# Tuning a minibinder against a gamma-glutamylcyclotransferase family protein

The target was a gamma-glutamylcyclotransferase family protein from Campylobacterota. Its binding site consisted mostly of loops, with a short helical stretch, and mixed aromatic side chains with prolines and a few charged residues.

Target sequence: MCYKLFVYGTLKKGLCNHFYLHEATFLGEAITLQAYPLIAPKRWYPYLIDKPGKGKRIRGELYALNLATLKQIDRLEEHPRYYKRKVIEILVNGKRQEAFTYFFASFIPYWEFTFLEEFPSKEE

Starting binder, 63 residues: RPPRPREPPSRAAVAMIRLIRRLVKEHGMKDVTITVNPDGMVSVVIASEADADLLERRLQAAQ

Predicted structure:
Amino acid sequence: MCYKLFVYGTLKKGLCNHFYLHEATFLGEAITLQAYPLIAPKRWYPYLIDKPGKGKRIRGELYALNLATLKQIDRLEEHPRYYKRKVIEILVNGKRQEAFTYFFASFIPYWEFTFLEEFPSKEE
Amino acid sequence: RPPRPREPPSRAAVAMIRLIRRLVKEHGMKDVTITVNPDGMVSVVIASEADADLLERRLQAAQ
């Protein structure tokens, strides 16, 4: 019944979709164990690309949530057609955990864009 | 996803679409759909992982 979700984009605290996590429990700031390309072409929302070992390790937030919340987020992300939910490894306070996250489900020319460590990028 | 208005595709996006279509035809790829996301980003729904990998390699080489 309890699921763990790593969020790196608009679901993060203070961003426009964080409301979807209103019943979730914040477990801490997290970083991905593997590197992934994270891009945000118009800085509106980011794309996380399922190419482990490319890009940077991604900073984000870890939440515990129930199935009802997970289903709502699946609808937001149009899973599995637009974003695909998959299990990845993350570090929270130096400890490994597994969590779901959302990868962009289709081919995209991610190499043409700056690879970010976090969204929104501090380089603005 | 943000609730922002769609933007028209950039010149770079148009060029990318043309190149993708050429590569799809050249390699006989099947079941490929090119779309433009609300932010103007070109994305491709492609069933074959091998075709997706080939497309990526050829697009990167064309830079």

Every structure and every effect on binding described here was computed by a predictive model, not measured. Each candidate was made by mutating the running best, initially the starting binder, and was then compared with it.

## Arg4Leu/Gln60Thr

Arg4, in the binder's N-terminal loop, lay against target Trp44, while Gln60 in helix 2 rested on target Trp111. Replacing both was computed to be strongly unfavorable. The candidate could not be placed reliably on the target, so no contacts explained the loss.

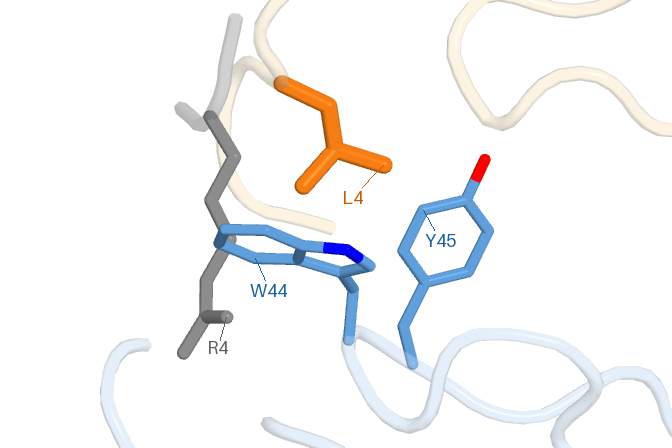
Arg4Leu beside target Trp44 and Tyr45, with the old side chain in gray, the new one in orange and target residues in blue. In every panel, a dashed line is a polar contact in that particular model; only those that persist from model to model count as bonds in the text.

## Met41Glu/Val44Ile

On binder strand 2, Met41 nestled among target Pro41, Tyr47, Ile108, Pro109 and Phe113, and Val44 touched target Phe107 and shared a backbone hydrogen bond with it. The candidate was predicted to bind worse. Its pose was uncertain, though burying a charge in a hydrophobic pocket would be a plausible cost.

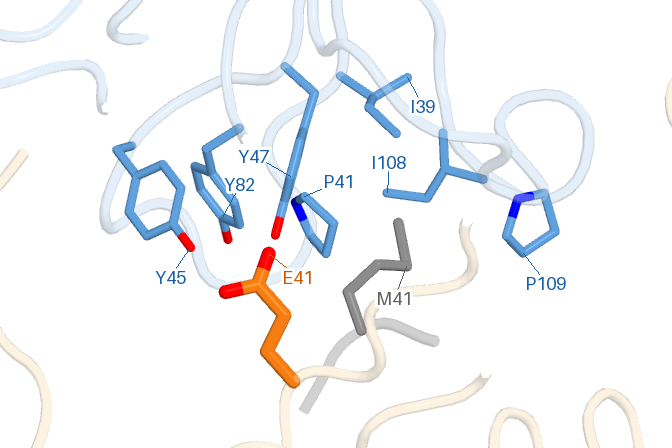
Met41Glu, overlaid on the earlier design's pose, among target Pro41, Tyr47, Ile108 and Pro109.

## Arg1Pro/Ala52Glu

The binder's first residue, Arg1, formed a salt bridge with target Glu78 and touched target Tyr82. Ala52 in helix 2 only grazed target Phe107. The calculation favored these mutations, and the candidate became the running best. Pro1 lay against target Tyr45 and Tyr83, while Glu52 leaned on target Phe107 and paired with target Lys51. Either set of contacts could have supplied the gain.

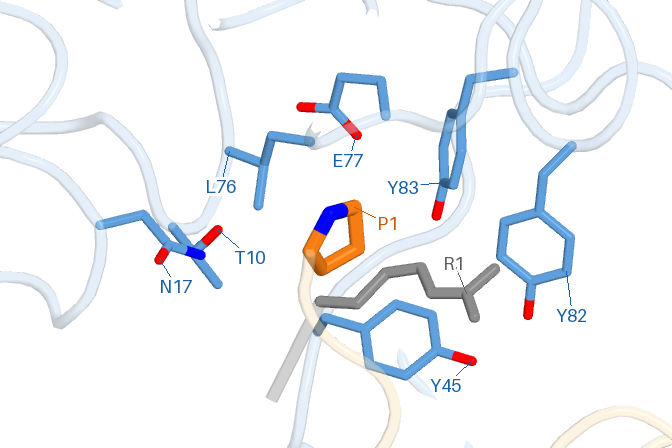
Arg1Pro near target Tyr45, Tyr82 and Tyr83.

## Pro1Ile/Gln60Glu

This candidate changed the new Pro1, beside target Tyr45 and Tyr83, and Gln60, on target Trp111. The predicted effect was negative. Both positions kept their partners and Ile1 added target Tyr82, but binder Asp53 lost its salt bridge to target Lys51, which may have contributed.

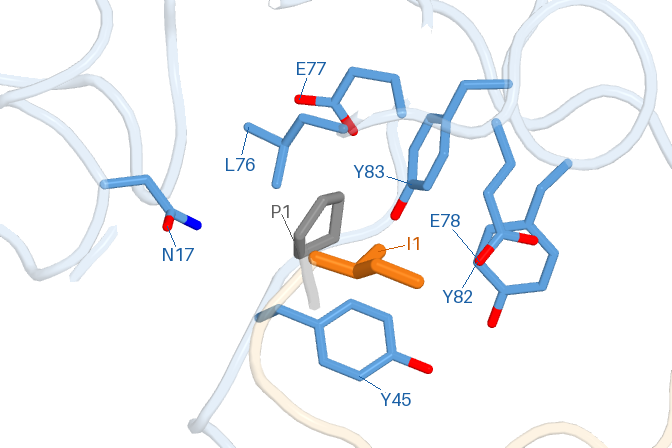
Pro1Ile with target Tyr45, Tyr82 and Tyr83.

## Asn37Leu

Asn37, on binder strand 1, hydrogen-bonded to target Tyr47 and touched target Tyr82. Leucine was predicted to stabilize the complex greatly and was carried forward. It settled against target Tyr47 and Phe104, while binder Ser43 lost contact with that phenylalanine. Between these aromatic rings, a well-fitted hydrocarbon was apparently worth more than an amide's hydrogen bond, which comes at the price of shedding water.

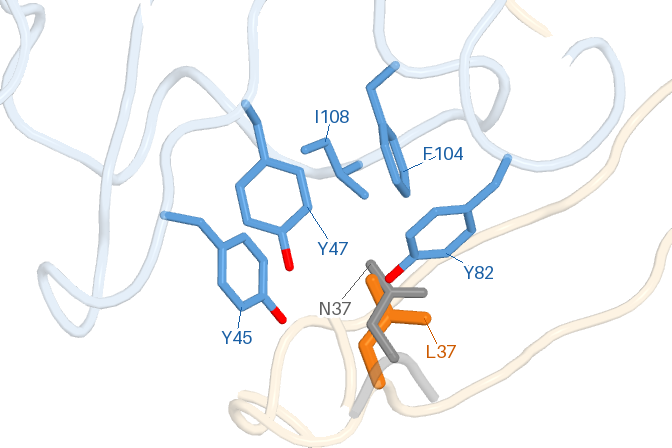
Asn37Leu among target Tyr47, Tyr82 and Phe104.

## Leu37Met/Met41Leu

Two binder residues traded identities: Leu37, against target Tyr47 and Phe104, and Met41, in the neighboring hydrophobic pocket. The swap was heavily disfavored by the calculation. Met37 kept both aromatic partners, but Leu41 no longer reached target Pro41 or Pro109. Since both positions stayed hydrophobic, shape probably mattered, though neither mutation could be singled out.

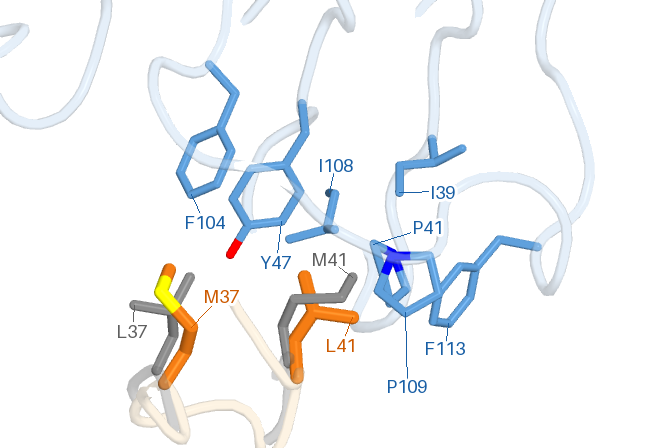
Leu37Met/Met41Leu with target Pro41, Tyr47, Phe104, Pro109 and Phe113.

## Glu7Gln

Glu7, in the binder's N-terminal loop, made a salt bridge with target Lys42. Removing its charge was computed to be about neutral, and the running best stood. Gln7 only brushed target Lys42 and Trp44, suggesting that the bridge had contributed little.

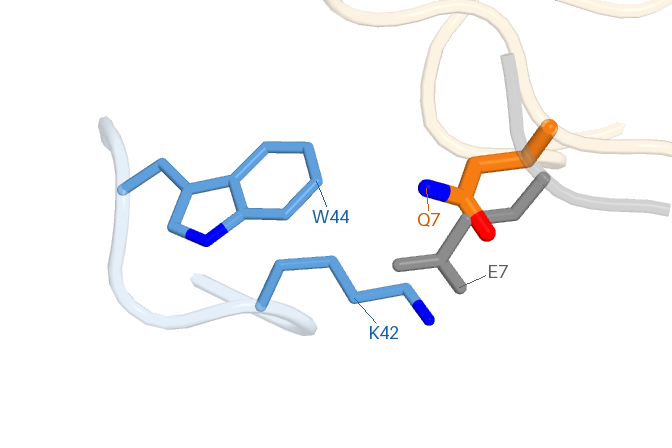
Glu7Gln beside target Lys42 and Trp44.

## Arg4Ile/Ile46Glu

Binder Arg4 rested on target Trp44, and Ile46 on strand 2 met target Phe107. This candidate was predicted to bind much worse. Ile4 touched target Trp44 and Tyr45, but Glu46 found no lasting partner, and binder Glu52 lost its bridge to target Lys51. New contacts from binder Pro2 to target Tyr45 and from binder Ser43 to the target Phe107 backbone did not compensate. Trading hydrophobic cover on that ring for a charge may have been the problem.

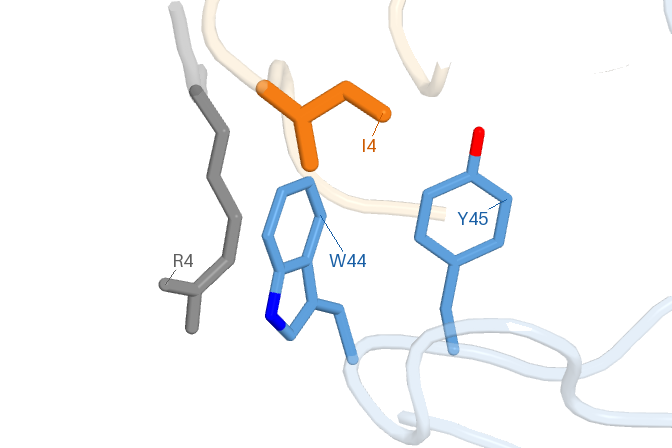
Arg4Ile next to target Trp44 and Tyr45.

## Met16Phe/Asp39Glu

Met16 in binder helix 1 touched target Pro109. Asp39, in the loop between the binder's strands, sat against target Lys42, Trp44 and Tyr47, hydrogen-bonding to the tyrosine. Predicted binding was essentially unchanged, and neither mutation was kept. Glu39 preserved those interactions, so a longer acid seemed tolerable. Phe16 added target Glu112, amid mixed gains and losses elsewhere.

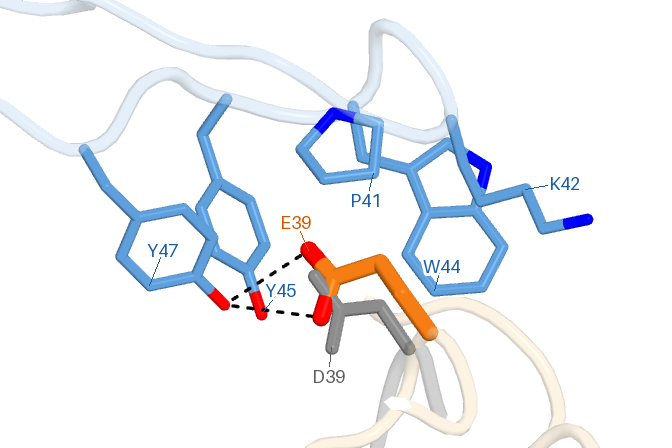
Asp39Glu among target Lys42, Trp44 and Tyr47.

## Asp39Met/Glu56Arg

Binder Asp39, the hydrogen-bond partner of target Tyr47, changed along with Glu56 in helix 2. That glutamate formed salt bridges with target Lys51 and Lys54, lay against target Phe107, Tyr110 and Trp111, and hydrogen-bonded to Tyr110. The predicted effect was strongly negative. No dependable pose emerged, but arginine would be expected to repel the lysines, and methionine is a poor hydrogen-bond acceptor.

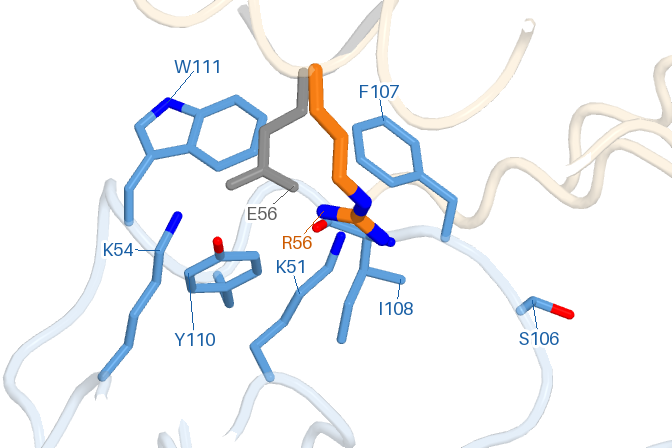
Glu56Arg, overlaid on the earlier design's pose, near target Lys51, Lys54, Tyr110 and Trp111.

## Leu37Tyr

Binder Leu37, beside target Tyr47 and Phe104, became an aromatic residue itself. Tyrosine was predicted to destabilize the complex severely. The binder's placement was unreliable, leaving only the inference that a large, rigid ring did not fit where leucine had.

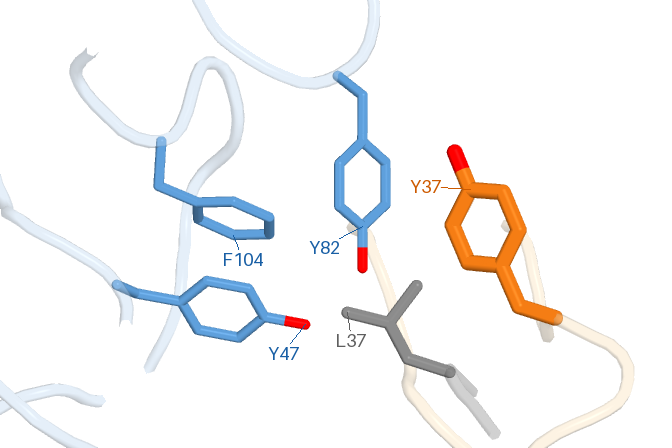
Leu37Tyr with target Tyr47, Tyr82 and Phe104.

## Glu56Asp

This mutation shortened binder Glu56 by one carbon, keeping the charge that paired with target Lys51 and Lys54. It was computed to be highly unfavorable. There was no trustworthy pose to inspect, but charge alone seemed insufficient: glutamate's length was probably needed to reach the lysines and target Tyr110.

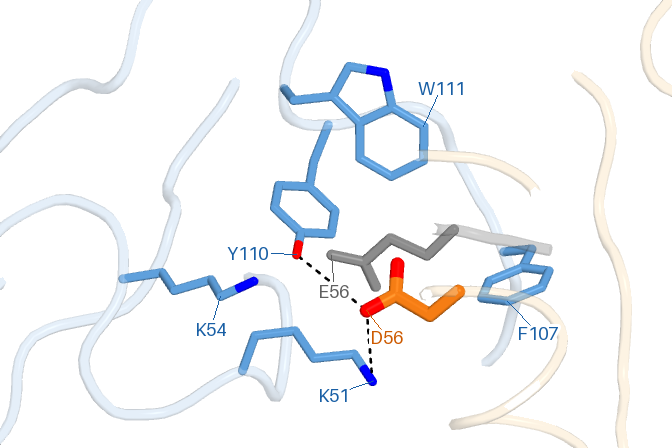
Glu56Asp near target Lys51, Lys54 and Tyr110.

## Met41Val/Val45Ser

On binder strand 2, Met41 occupied the hydrophobic pocket by target Ile108, while Val45 hardly reached target Ser106. The candidate was predicted to bind better and became the running best. Val41 retained target Pro41, Tyr47, Ile108 and Phe113, giving up Pro109, and Ser45 stayed marginal. Binder Met16 gained target Glu112 and binder Ser43 regained target Phe104, although binder Glu56 lost its bridge to target Lys54.

Valine suits strands, and unlike leucine it kept the contact with target Pro41. That may explain the gain, but the serine's share was never separated out.

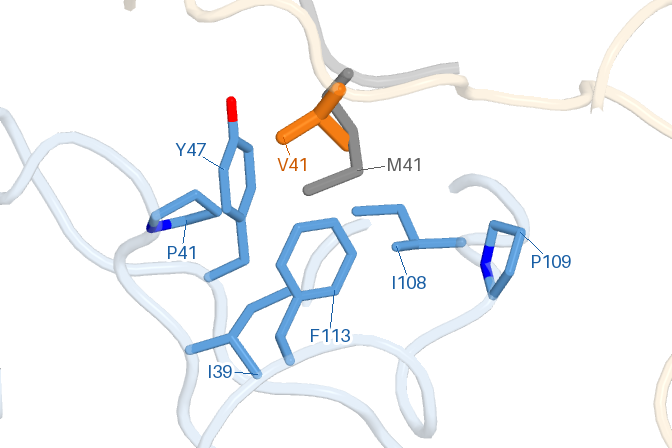
Met41Val among target Pro41, Tyr47, Ile108 and Phe113.

## Leu37Ile/Asp39Val

Both binder positions engaged target Tyr47, Leu37 through hydrophobic contact and Asp39 through a hydrogen bond. The calculation strongly disfavored the pair of mutations. Ile37 kept leucine's partners, whereas Val39 touched only target Pro41 and Trp44. Binder Val41 also parted from target Tyr47, and binder Met16 from target Glu112. A loosened hold on the tyrosine was a likely cause.

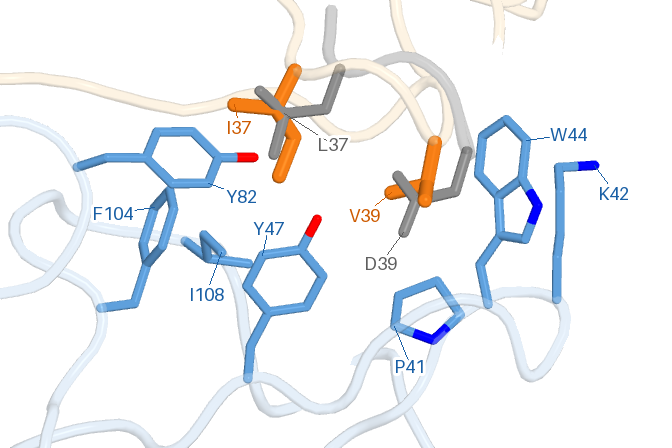
Leu37Ile/Asp39Val with target Pro41, Trp44, Tyr47 and Phe104.

## Glu56Lys

Binder Glu56 still bridged to target Lys51 and met target Phe107, Tyr110 and Trp111. Reversing its charge had a large negative predicted effect. Lys56 kept only Phe107, and binder Glu52 slipped off that ring, though binder Glu7 picked up target Trp44. Repulsion from target Lys51 and the lost hydrogen bond to target Tyr110 probably both counted.

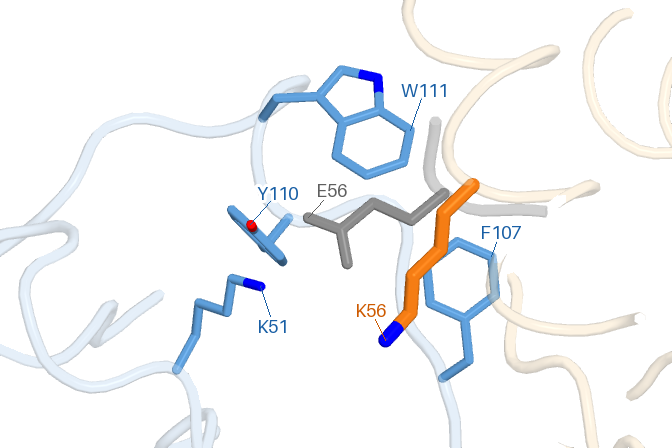
Glu56Lys beside target Lys51, Phe107, Tyr110 and Trp111.

## Val44Ile/Ser45Ile

Binder Val44 held the backbone hydrogen bond to target Phe107, and its neighbor Ser45 skimmed target Ser106. Two isoleucines were predicted to destabilize the complex. Ile44 kept the bond and added target Pro109, while Ile45 remained peripheral. However, binder Val41, Ser43 and Leu59 lost target Tyr47, Phe104 and Phe107, respectively, as if the added bulk had shifted the binder.

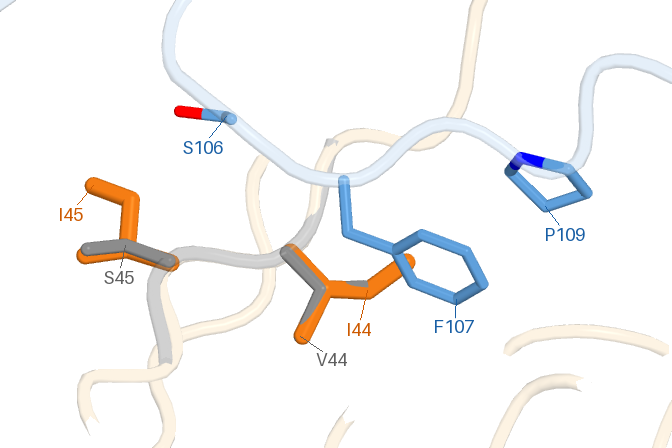
Val44Ile/Ser45Ile along target Ser106, Phe107 and Pro109.

## Pro2Arg

Pro2, in the binder's N-terminal loop, had no consistent target contact in the running best. Arginine made no appreciable difference to the calculation and was not retained. It reached target Tyr82, a contact that apparently brought little net benefit.

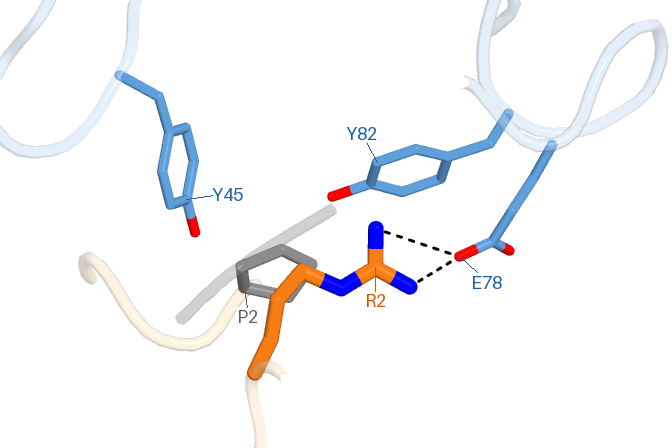
Pro2Arg near target Tyr45, Glu78 and Tyr82.

## Asp39Phe/Gln63His

Binder Asp39 hydrogen-bonded to target Tyr47, and the C-terminal Gln63 to target Glu112. Together, the mutations were computed to be unfavorable. Phe39 lay against target Lys42 and Trp44, but neither it nor binder Val41 held Tyr47, and His63 scarcely met Glu112. Losing either hydrogen bond could have been responsible.

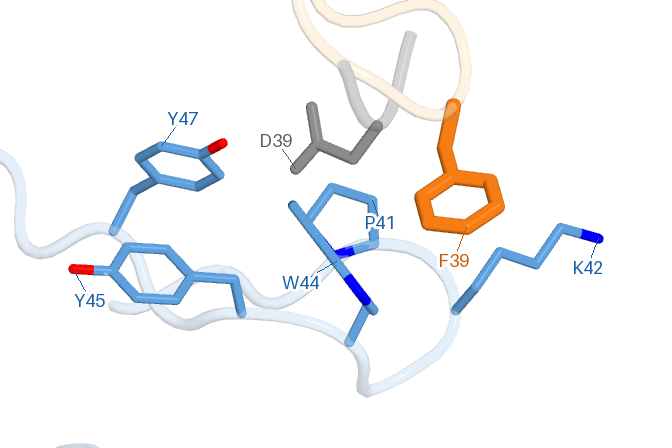
Asp39Phe among target Lys42, Trp44 and Tyr47.

## Leu37Lys

Lysine replaced binder Leu37, which sat against target Tyr47 and Phe104. The candidate was predicted to bind far worse. Its pose could not be established, but a charged group would presumably be costly to bury between those rings.

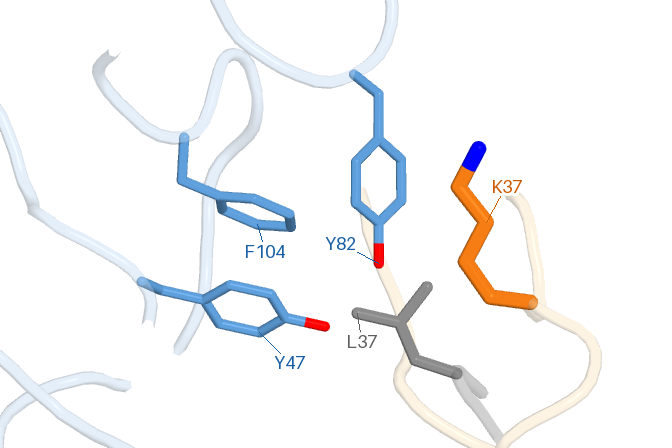
Leu37Lys with target Tyr47, Tyr82 and Phe104.

## The resulting design

The best design overall carried Arg1Pro/Asn37Leu/Met41Val/Val45Ser/Ala52Glu. It was predicted to bind far better than the starting binder, with a confidently modelled interface.

Final sequence: PPPRPREPPSRAAVAMIRLIRRLVKEHGMKDVTITVLPDGVVSVSIASEADEDLLERRLQAAQ

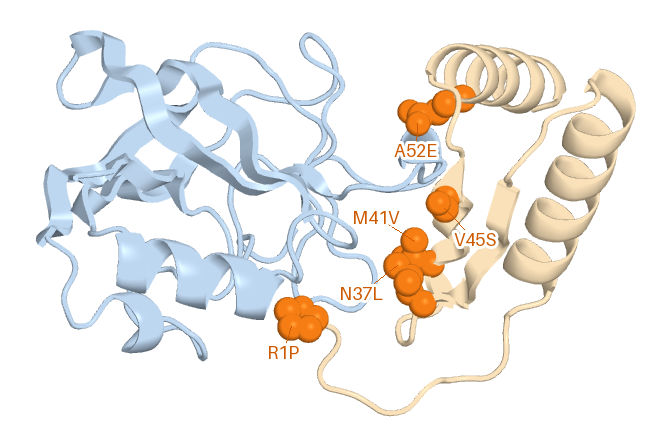
The final complex, with the target in pale blue, the binder in pale orange and side chains that differ from the start as orange spheres.

## What this target wants from a binder

The predictions favored closely fitted aliphatic side chains around target Tyr47. The clearest case was leucine at binder position 37, which far outperformed asparagine, tyrosine and lysine in single mutations. Valine was favored at binder position 41, though only tested alongside Val45Ser. Hydrophobicity alone did not suffice, since paired mutations that included Met37, Ile37 or Leu41 were disfavored.

The predictions also favored well-placed acids. Binder position 56 needed both the charge and, apparently, the reach of glutamate to engage target Lys51 and Tyr110, and binder Glu52 joined the same lysine as part of a favored pair. At binder position 39, only aspartate and glutamate kept the hydrogen bond to target Tyr47. Every candidate with a hydrophobic residue there was disfavored, although each carried a second mutation.

Around these positions, the modelled interface used binder Val44 for a backbone bond to target Phe107, with binder Leu55, Leu59 and Gln60 covering the target's Phe107 and Trp111 patch. Binder positions 2 and 7 tolerated the mutations tried. The predictions argued against a positive or shortened side chain at binder position 56 and against lysine or tyrosine at 37. Less conclusively, they also argued against acids at 41 or 46, replacing Arg4, and added bulk at 44 and 45.